# Designing a nanobody against a MIP18 family-like protein

The target is a MIP18 family-like domain-containing protein from Hyphomicrobiales.

Target sequence: MEPKQLERIKACVREALRAVQDPELAVNLVDLGMIYAVEISDDGMVHVKMTTTTRGCPAAGFLTQAVQACIEEIEGVTGARVELTYEPEWKPEMAIPEVQAIFAAPSF

Starting nanobody, numbered sequentially along the chain: EVQLQASGGGLVQAGGSLRLSCAASRSISYMLAAGWYRQAPGKQRELVASIRYDGATEYPDSVKGRFAISRDNAENTVYLQMNSLKPEDTAVYYCNTRDLRRRQFWGQGTQVTVSS

Predicted complex (target, then binder):
């Protein structure tokens, strides 16, 4: 696969994941800092490392399946593998500044 | 993209029951929610049942206690059990699903007619 096509697919994956929202927070996974890595092989296989905001989140299986399905819709992707990891553990500082305010202190 | 096929409509006498099915062309296990809507002539489409990925359900008062939504992820199918049907339940029924990107996917309608 040409390097330019690999970069196009990588950008498409990032944009697609910005559309995927956490079902409880209604904030996308990229802005939450939950996407640790995106790698694309020469044959169009995508490997995503991601996390959840808490270890043992009951929605973890649901989220990983939704991410996989989202990526598999992208032109040029031959398959997707989503790896759930807590190395490192997620921290609020991993989110973009606008999102960090949600975790700083309860307003209510 | 997911395609939805609704079926199970028909003519039924008041007090009767029907079970609607909504078959999906691909897995629905990762959908945020699935639901049933209905539209009677001259009226706006209204929600009649929804089920979230975690199993939480919602019904308007007009059908609560009479209708039950369920989901079978292994069959990629959403069901609506309709009991104690009334003439005012007469409508075209539509199923839909919503993903985590908040996109909605709609099936074709199936007609339910309840005679008195």
């Amino acid at each position: 696969m040409e390097p330019k096509q690999l970069e196009r697919i990588k950008a498409c994956v990032r944009e697609a994941l910005r559309a995927v929202q956490d079902p409880e927070l209604a904030v996308n996974l990229v802005d939450l800092g939950m996407i640790y890595a995106v790698e694309i092989s020469d044959d169009g296989m995508v490997h995503v490392k991601m996390t959840t905001t808490t270890r043992g989140c009951p929605a973890a299986g649901f989220l990983t399946q939704a991410v996989q399905a989202c990526i598999e819709e992208i032109e040029g992707v031959t398959g997707a593998r989503v790896e759930l990891t807590y190395e490192p553990e997620w921290k609020p500082e991993m989110a973009i500044p606008e999102v960090q305010a949600i975790f700083a202190a309860p307003s209510f | 993209e997911v395609q939805l096929q609704a079926s199970g409509g028909g003519l039924v006498q008041a007090g009767g029951s029907l079970r609607l099915s909504c078959a999906a062309s691909r897995s629905i296990s990762y959908m945020l929610a699935a639901g049933w809507y209905r539209q009677a002539p001259g009226k706006q489409r209204e929600l009649v049942a929804s089920i979230r990925y975690d199993g939480a359900t919602e019904y308007p008062d007009s059908v609560k206690g009479r209708f039950a939504i369920s989901r079978d992820n292994a069959e990629n199918t959403v069901y609506l059990q309709m009991n104690s049907l009334k003439p005012e339940d007469t409508a075209v029924y539509y199923c839909n699903t919503r993903d985590l990107r908040r996109r909605q996917f709609w099936g074709q309608g199936t007609q339910v007619t309840v005679s008195s």

All structures here are computed rather than measured, so every effect on binding is a prediction.

1. The first variant combines Y53R, R102L and Q104E. The binder's Y53, in CDR2, rests against target P23, A59 and F62 and hydrogen-bonds to E24. In CDR3, R102 hydrogen-bonds to target Q21, while Q104 has no lasting contact. Is this variant a weaker or stronger partner? Much weaker, the prediction says, with no reliable bound structure. Losing an aromatic ring from a nonpolar patch may matter, but the swaps cannot be separated.

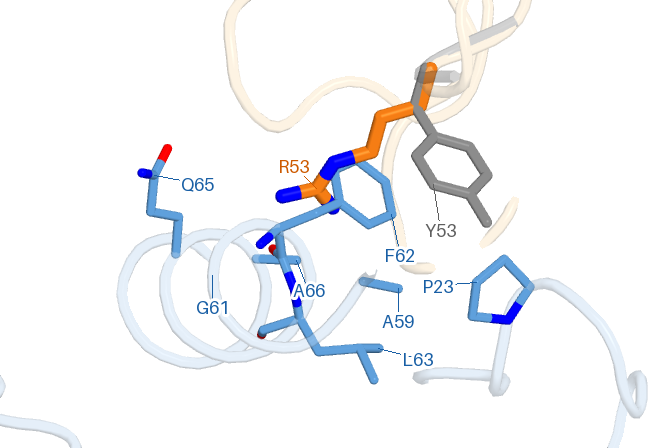
Y53R overlaid on the earlier pose near target P23, A59 and F62, with the old side chain gray, the new one orange and target residues blue. These views use one predicted model apiece and draw its polar contacts as dashes; the text goes by what most predictions agree on, which may be fewer bonds.

2. Next come S29A and M31T in CDR1, with L100W in CDR3. S29 hydrogen-bonds to target Q65 and M31 grazes F62. L100 lies against V20, P23, F62 and A66, and its backbone bonds to that of Q21. What's the binding verdict? Favorable: predicted binding is stronger, and this variant becomes the incumbent. W100 gives up P23 and Q21 but adds A19, A69 and C70, taking over surface that the binder's R101 had covered. A29 rests on Q65, T31 still grazes F62, and the binder's L32 now meets F62. The broad indole plausibly suits this nonpolar helical surface, though the gain belongs to the swaps together.

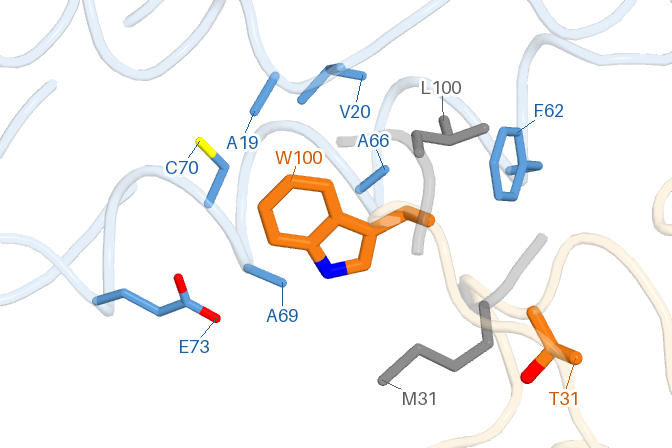
L100W and M31T, shown with target A19, V20, F62, A66, A69 and C70.

3. Consider T31E, R52L and Y53K. T31 only brushes target F62, R52 in CDR2 forms a salt bridge with E24, and Y53 covers P23, A59 and F62. Would binding suffer? Yes, it is predicted to suffer badly, and no convincing complex emerges. The variant removes both side chains that bond to E24 and puts charges near nonpolar surface, any of which could be costly.

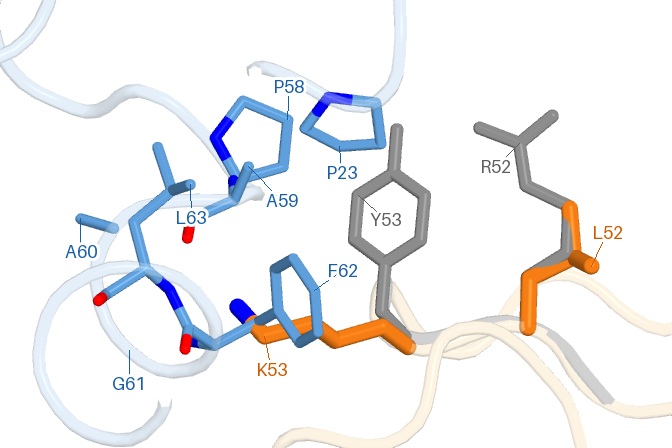
Y53K and R52L overlaid on the earlier pose near target P23, A59 and F62.

4. R101N alone replaces a CDR3 arginine that forms a salt bridge with target E73. Does binding rise? No, predicted binding falls sharply, leaving no dependable pose. Asparagine is short and neutral, so it probably cannot stand in for arginine's reach and charge.

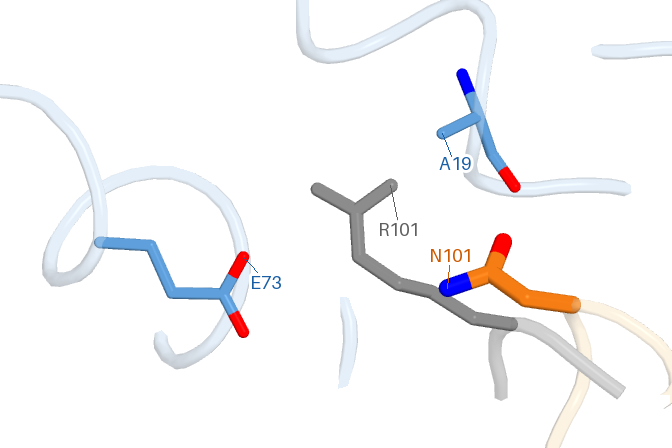
R101N overlaid on the earlier pose beside target A19 and E73.

5. T31I, R52N and Y53M alter the light touch on target F62, the salt bridge to E24 and the ring lying on P23, A59 and F62. Does that make a weaker or stronger partner? Far weaker, it appears from the modelling, which finds no trustworthy arrangement. Methionine is nonpolar but lacks tyrosine's flat face and hydroxyl, and asparagine has no charge to offer E24. Either loss could contribute.

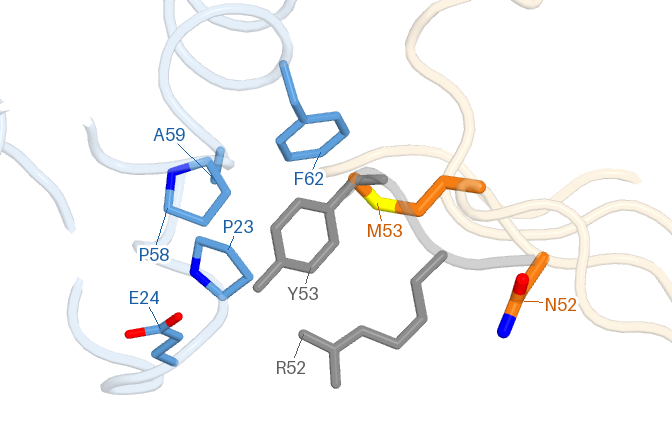
Y53M and R52N, shown with target P23, E24, A59 and F62.

6. D54S removes a CDR2 aspartate that sits close to the likewise negative target E24. What's the verdict? Unfavorable: predicted binding is weaker. S54 makes no lasting contact with the target. Relieving a repulsion would ordinarily help, so the contacts do not explain this result.

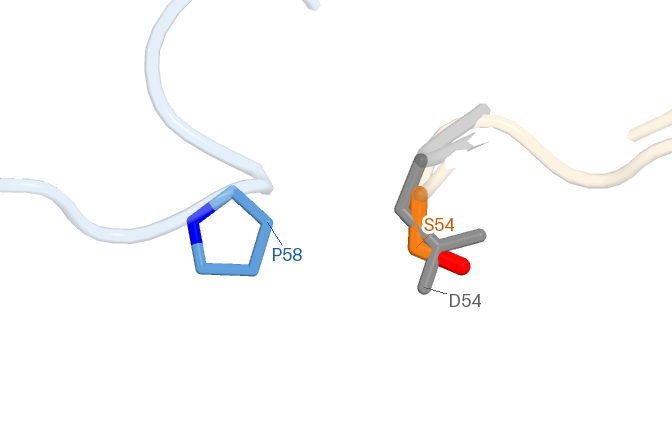
D54S, shown with target P58.

7. Y53I, on its own, puts a branched aliphatic side chain where tyrosine covers target P23, A59 and F62 and bonds to E24. Would binding suffer? Yes, heavily, by prediction, and the binder has no well-defined placement. Being hydrophobic is evidently not enough here. The ring's shape, its hydroxyl or both seem to be needed.

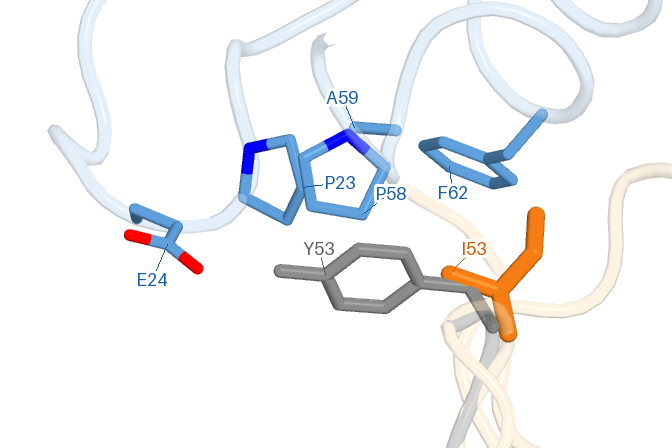
Y53I overlaid on the earlier pose near target P23, E24, A59 and F62.

8. Now take Y30R, Y53L and D54Q. Y30, in CDR1, lies across target F62, Q65, A66 and A69, Y53 holds its patch around P23, and D54 neighbors E24. Does binding rise? No, the computed binding drops steeply, with no credible complex. The changes at 53 and 54 resemble swaps that already hurt alone, so little can be concluded about R30.

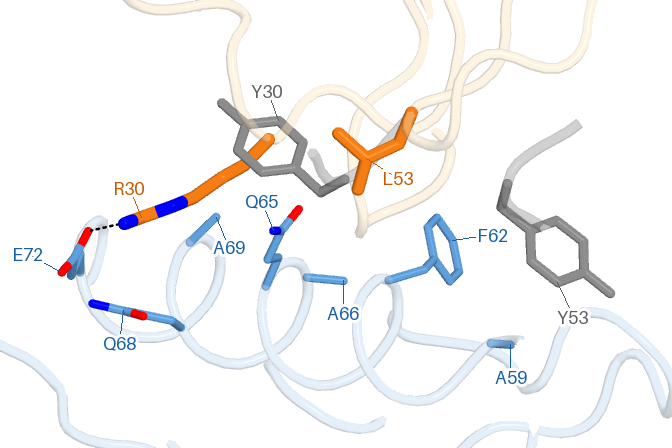
Y30R and Y53L, shown with target A59, F62, Q65, A66 and A69.

9. Y30I, Y53V and W100Y change the binder's aromatic residues around target F62. Y30 also meets Q65, A66 and A69, Y53 reaches P23 and A59, and W100 extends to A19, V20 and C70. Is the result a weaker or stronger partner? It is predicted to be much weaker, and its pose is unresolved. Every replacement is smaller, which may leave nonpolar surface uncovered, although the loss of Y53 could be sufficient.

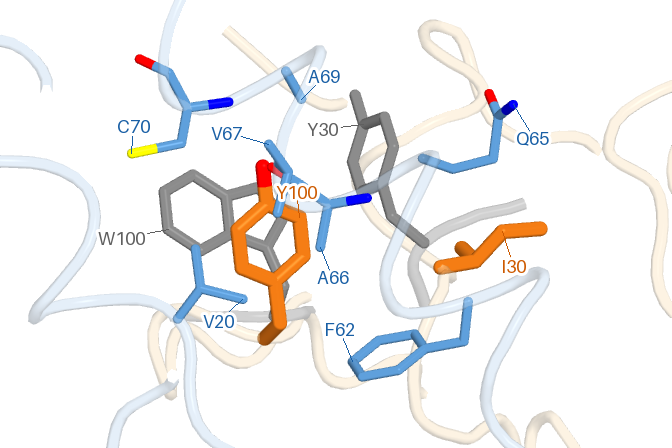
W100Y and Y30I overlaid on the earlier pose near target V20, F62, A66 and A69.

10. Y30S alone exchanges the ring lying on target F62, Q65, A66 and A69 for a small polar group. What's the verdict? Very favorable: predicted binding is far stronger, and S30 joins A29, T31 and W100 in the new incumbent. Serine keeps contact with Q65 and A66 but lets go of F62 and A69. Perhaps the tyrosine crowded the helix or W100, which touches the same surface. More contact does not always mean a better fit.

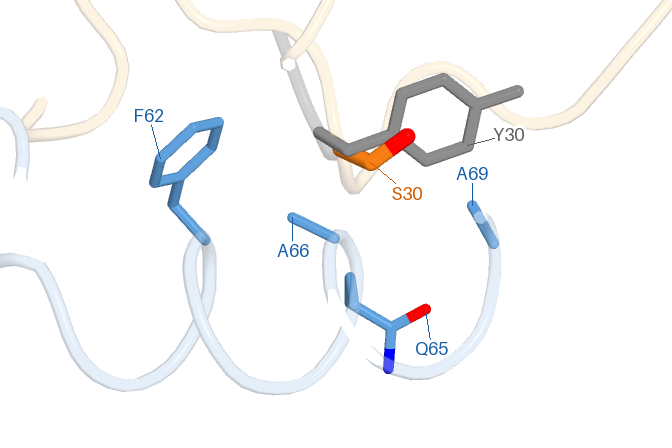
Y30S, shown with target F62, Q65, A66 and A69.

11. The next swaps are S30N, R101K and R102L. S30 sits against target Q65 and A66, R101 pairs with E73, and R102 hydrogen-bonds to Q21. Would binding suffer? Yes, severely in the prediction, which yields no reliable pose. Keeping a positive charge at 101 does not protect this combination, but the cause could equally be the added bulk at 30 or the change at 102.

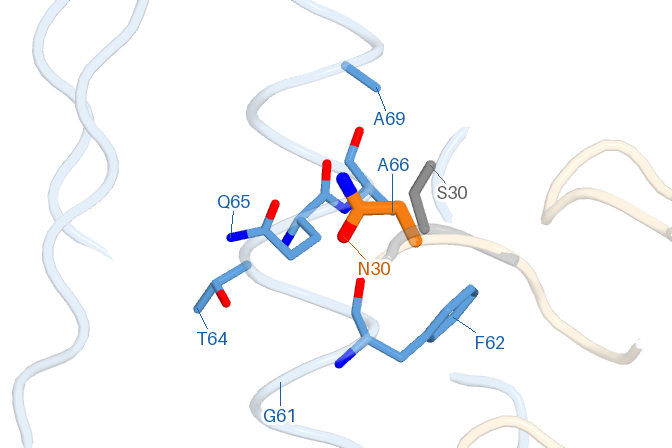
S30N overlaid on the earlier pose near target F62, Q65, A66 and A69.

12. W100L restores the starting leucine where tryptophan spans target A19, V20, F62, A66, A69 and C70. Does binding rise? No, it is expected to fall a long way, and no convincing complex forms. This swap isolates the value of W100 in the incumbent. Leucine did support a pose in the starting design, so with CDR1 now trimmed, the binder may depend more on the large indole.

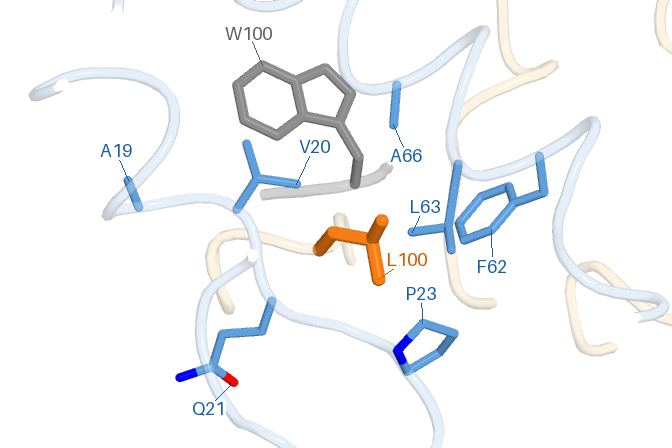
W100L, shown with target A19, V20, P23, F62 and A66.

13. Y53N puts a small amide in place of the ring that rests on target P23, A59 and F62 and bonds to E24. Weaker partner or stronger? Much weaker, according to the model, with no settled position on the target. Asparagine can donate hydrogen bonds, but it probably cannot reach as far or cover the patch. Like isoleucine, it offers only part of tyrosine's chemistry.

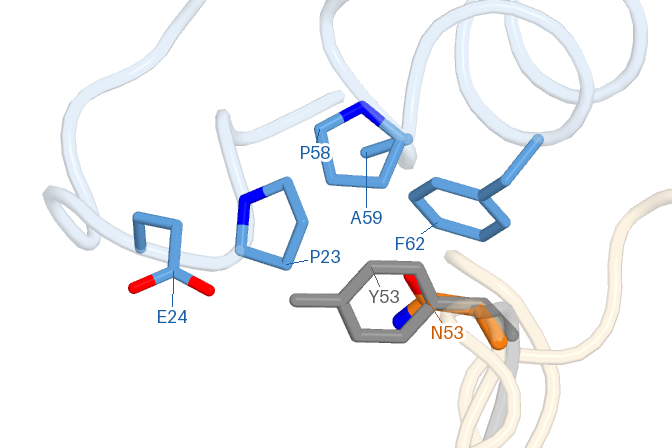
Y53N, shown with target P23, E24, A59 and F62.

14. S30A, L32I and R102Y come together. S30 touches target Q65 and A66, L32 in CDR1 leans on F62, and R102 hydrogen-bonds to Q21. What's the verdict? Indifferent: predicted binding hardly changes, and the incumbent stays. A30 and I32 keep the same partners, while Y102 only skims Q21 and P23. Unless the effects cancel, smallness matters more than a hydroxyl at 30, and the bond to Q21 is dispensable.

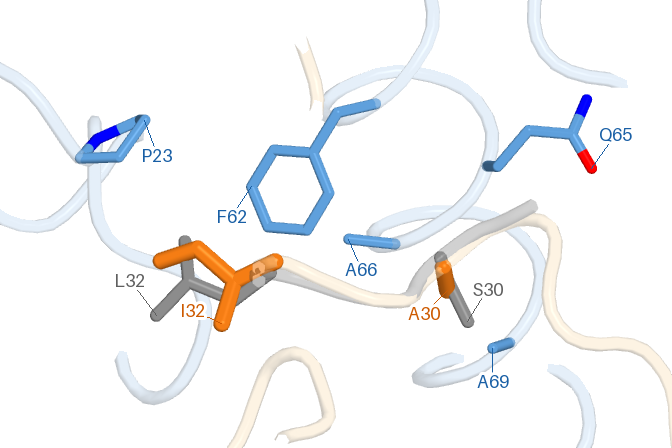
S30A and L32I, shown with target F62, Q65 and A66.

15. R103Y replaces the other CDR3 arginine that forms a salt bridge with target E73. Would binding suffer? Yes, predicted binding weakens. The complex still forms, but Y103 has no lasting contact with the target. The lost charge pair is the likely cause, and the milder cost compared with R101N suggests that R103 plays a supporting role.

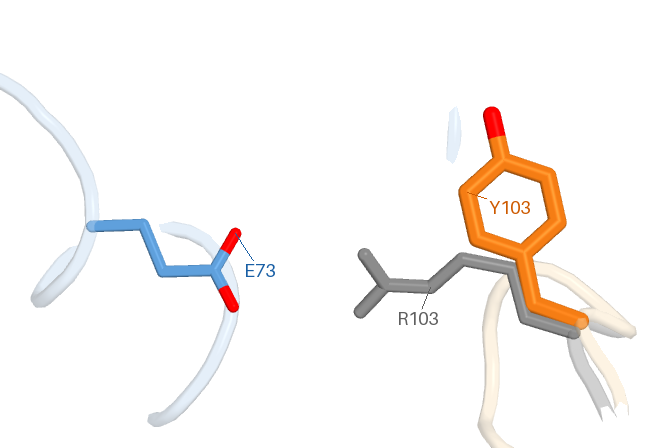
R103Y, shown with target E73.

16. R101V puts a short nonpolar side chain where arginine pairs with target E73. Does binding rise? No, it falls sharply in the prediction. V101 touches A19, while the binder's R26 takes up a salt bridge with E73 and W100 meets that residue too. Meanwhile W100 loses A19, S30 loses A66, and R102 loses its bond to Q21. These changes suggest that R101 helps position the whole binder, a job the substitute salt bridge does not do.

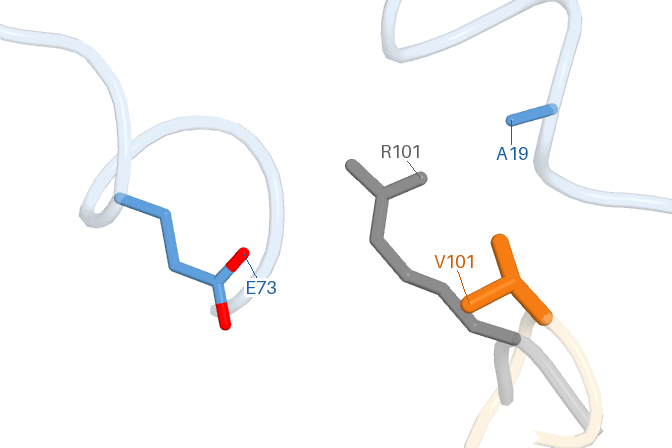
R101V, shown with target A19 and E73.

17. Y53R now comes alone, replacing the tyrosine that covers target P23, A59 and F62 and bonds to E24. Is this a weaker or stronger partner? Far weaker, the modelling indicates, with no dependable bound structure. Arginine could in principle pair with E24, but a flexible charged chain seems a poor cover for the nonpolar patch.

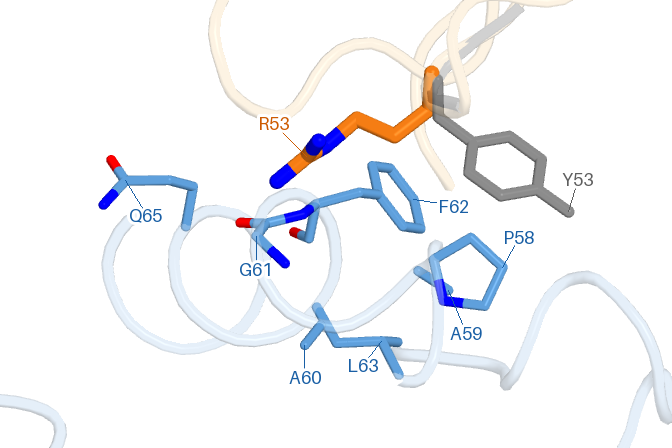
Y53R overlaid on the earlier pose near target P58, A59 and F62.

18. S30D, L32T and R103Y change the residues touching target Q65 and A66, leaning on F62 and pairing with E73, respectively. What's the verdict? Strongly unfavorable: predicted binding is much weaker and the pose is uncertain. R103Y cost less on its own, so the CDR1 swaps probably add harm, whether through a charge pressed against the helix or a smaller, more polar neighbor for F62.

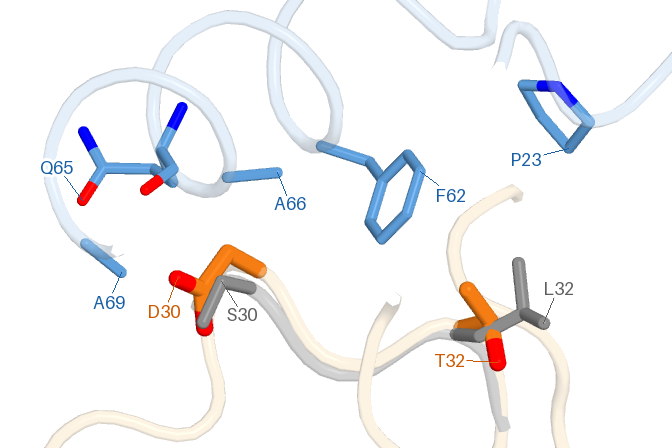
S30D and L32T overlaid on the earlier pose near target F62, Q65 and A66.

19. R101Y sets an aromatic ring in place of the arginine paired with target E73. Would binding suffer? Yes, it is predicted to suffer greatly, with no credible placement. Small polar, small nonpolar and large aromatic replacements have each been costly here, which points to arginine's charge and reach more than its bulk.

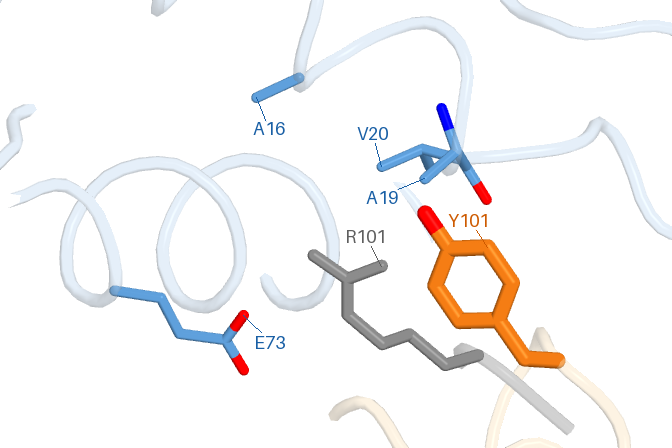
R101Y overlaid on the earlier pose near target A19, V20 and E73.

The best design overall is variant 10, which carries S29A, Y30S, M31T and L100W. It has a confidently modelled interface and is predicted to bind far better than the start.

Final sequence: EVQLQASGGGLVQAGGSLRLSCAASRSIASTLAAGWYRQAPGKQRELVASIRYDGATEYPDSVKGRFAISRDNAENTVYLQMNSLKPEDTAVYYCNTRDWRRRQFWGQGTQVTVSS

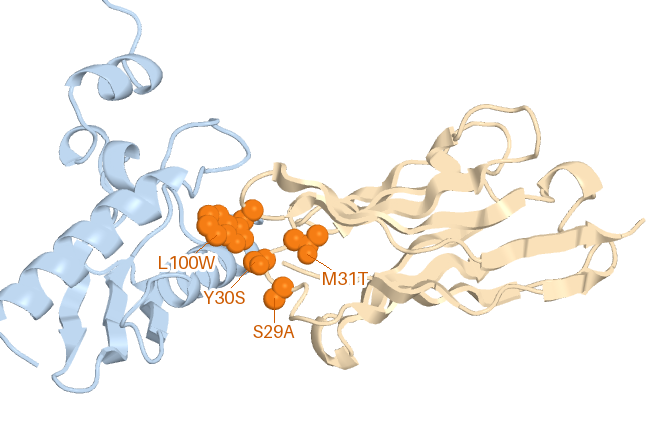
The whole final complex, with the target pale blue, the binder pale orange and the side chains that differ from the start as orange spheres.

The predictions favor a binder that covers the nonpolar surface around target F62 with aromatic rings and meets the nearby glutamates with arginines. Tryptophan at binder position 100 spans the helical patch from A19 and V20 to A66 and C70. Tyrosine at 53 covers P23, A59 and F62 while bonding to E24. Arginine at 101, supported by R103, holds E73. R52 pairs with E24, although it was never changed alone.

In CDR1, the predictions favor a small neutral residue at 30, serine or probably alanine, against target Q65 and A66, and leucine or isoleucine at 32 against F62. Position 102 appears more forgiving. They argue against a bulky ring at 30, leucine at 100, any of the tested replacements for Y53, and neutral residues at 101 or 103. They also favor keeping D54, despite its like-charged neighbor on the target.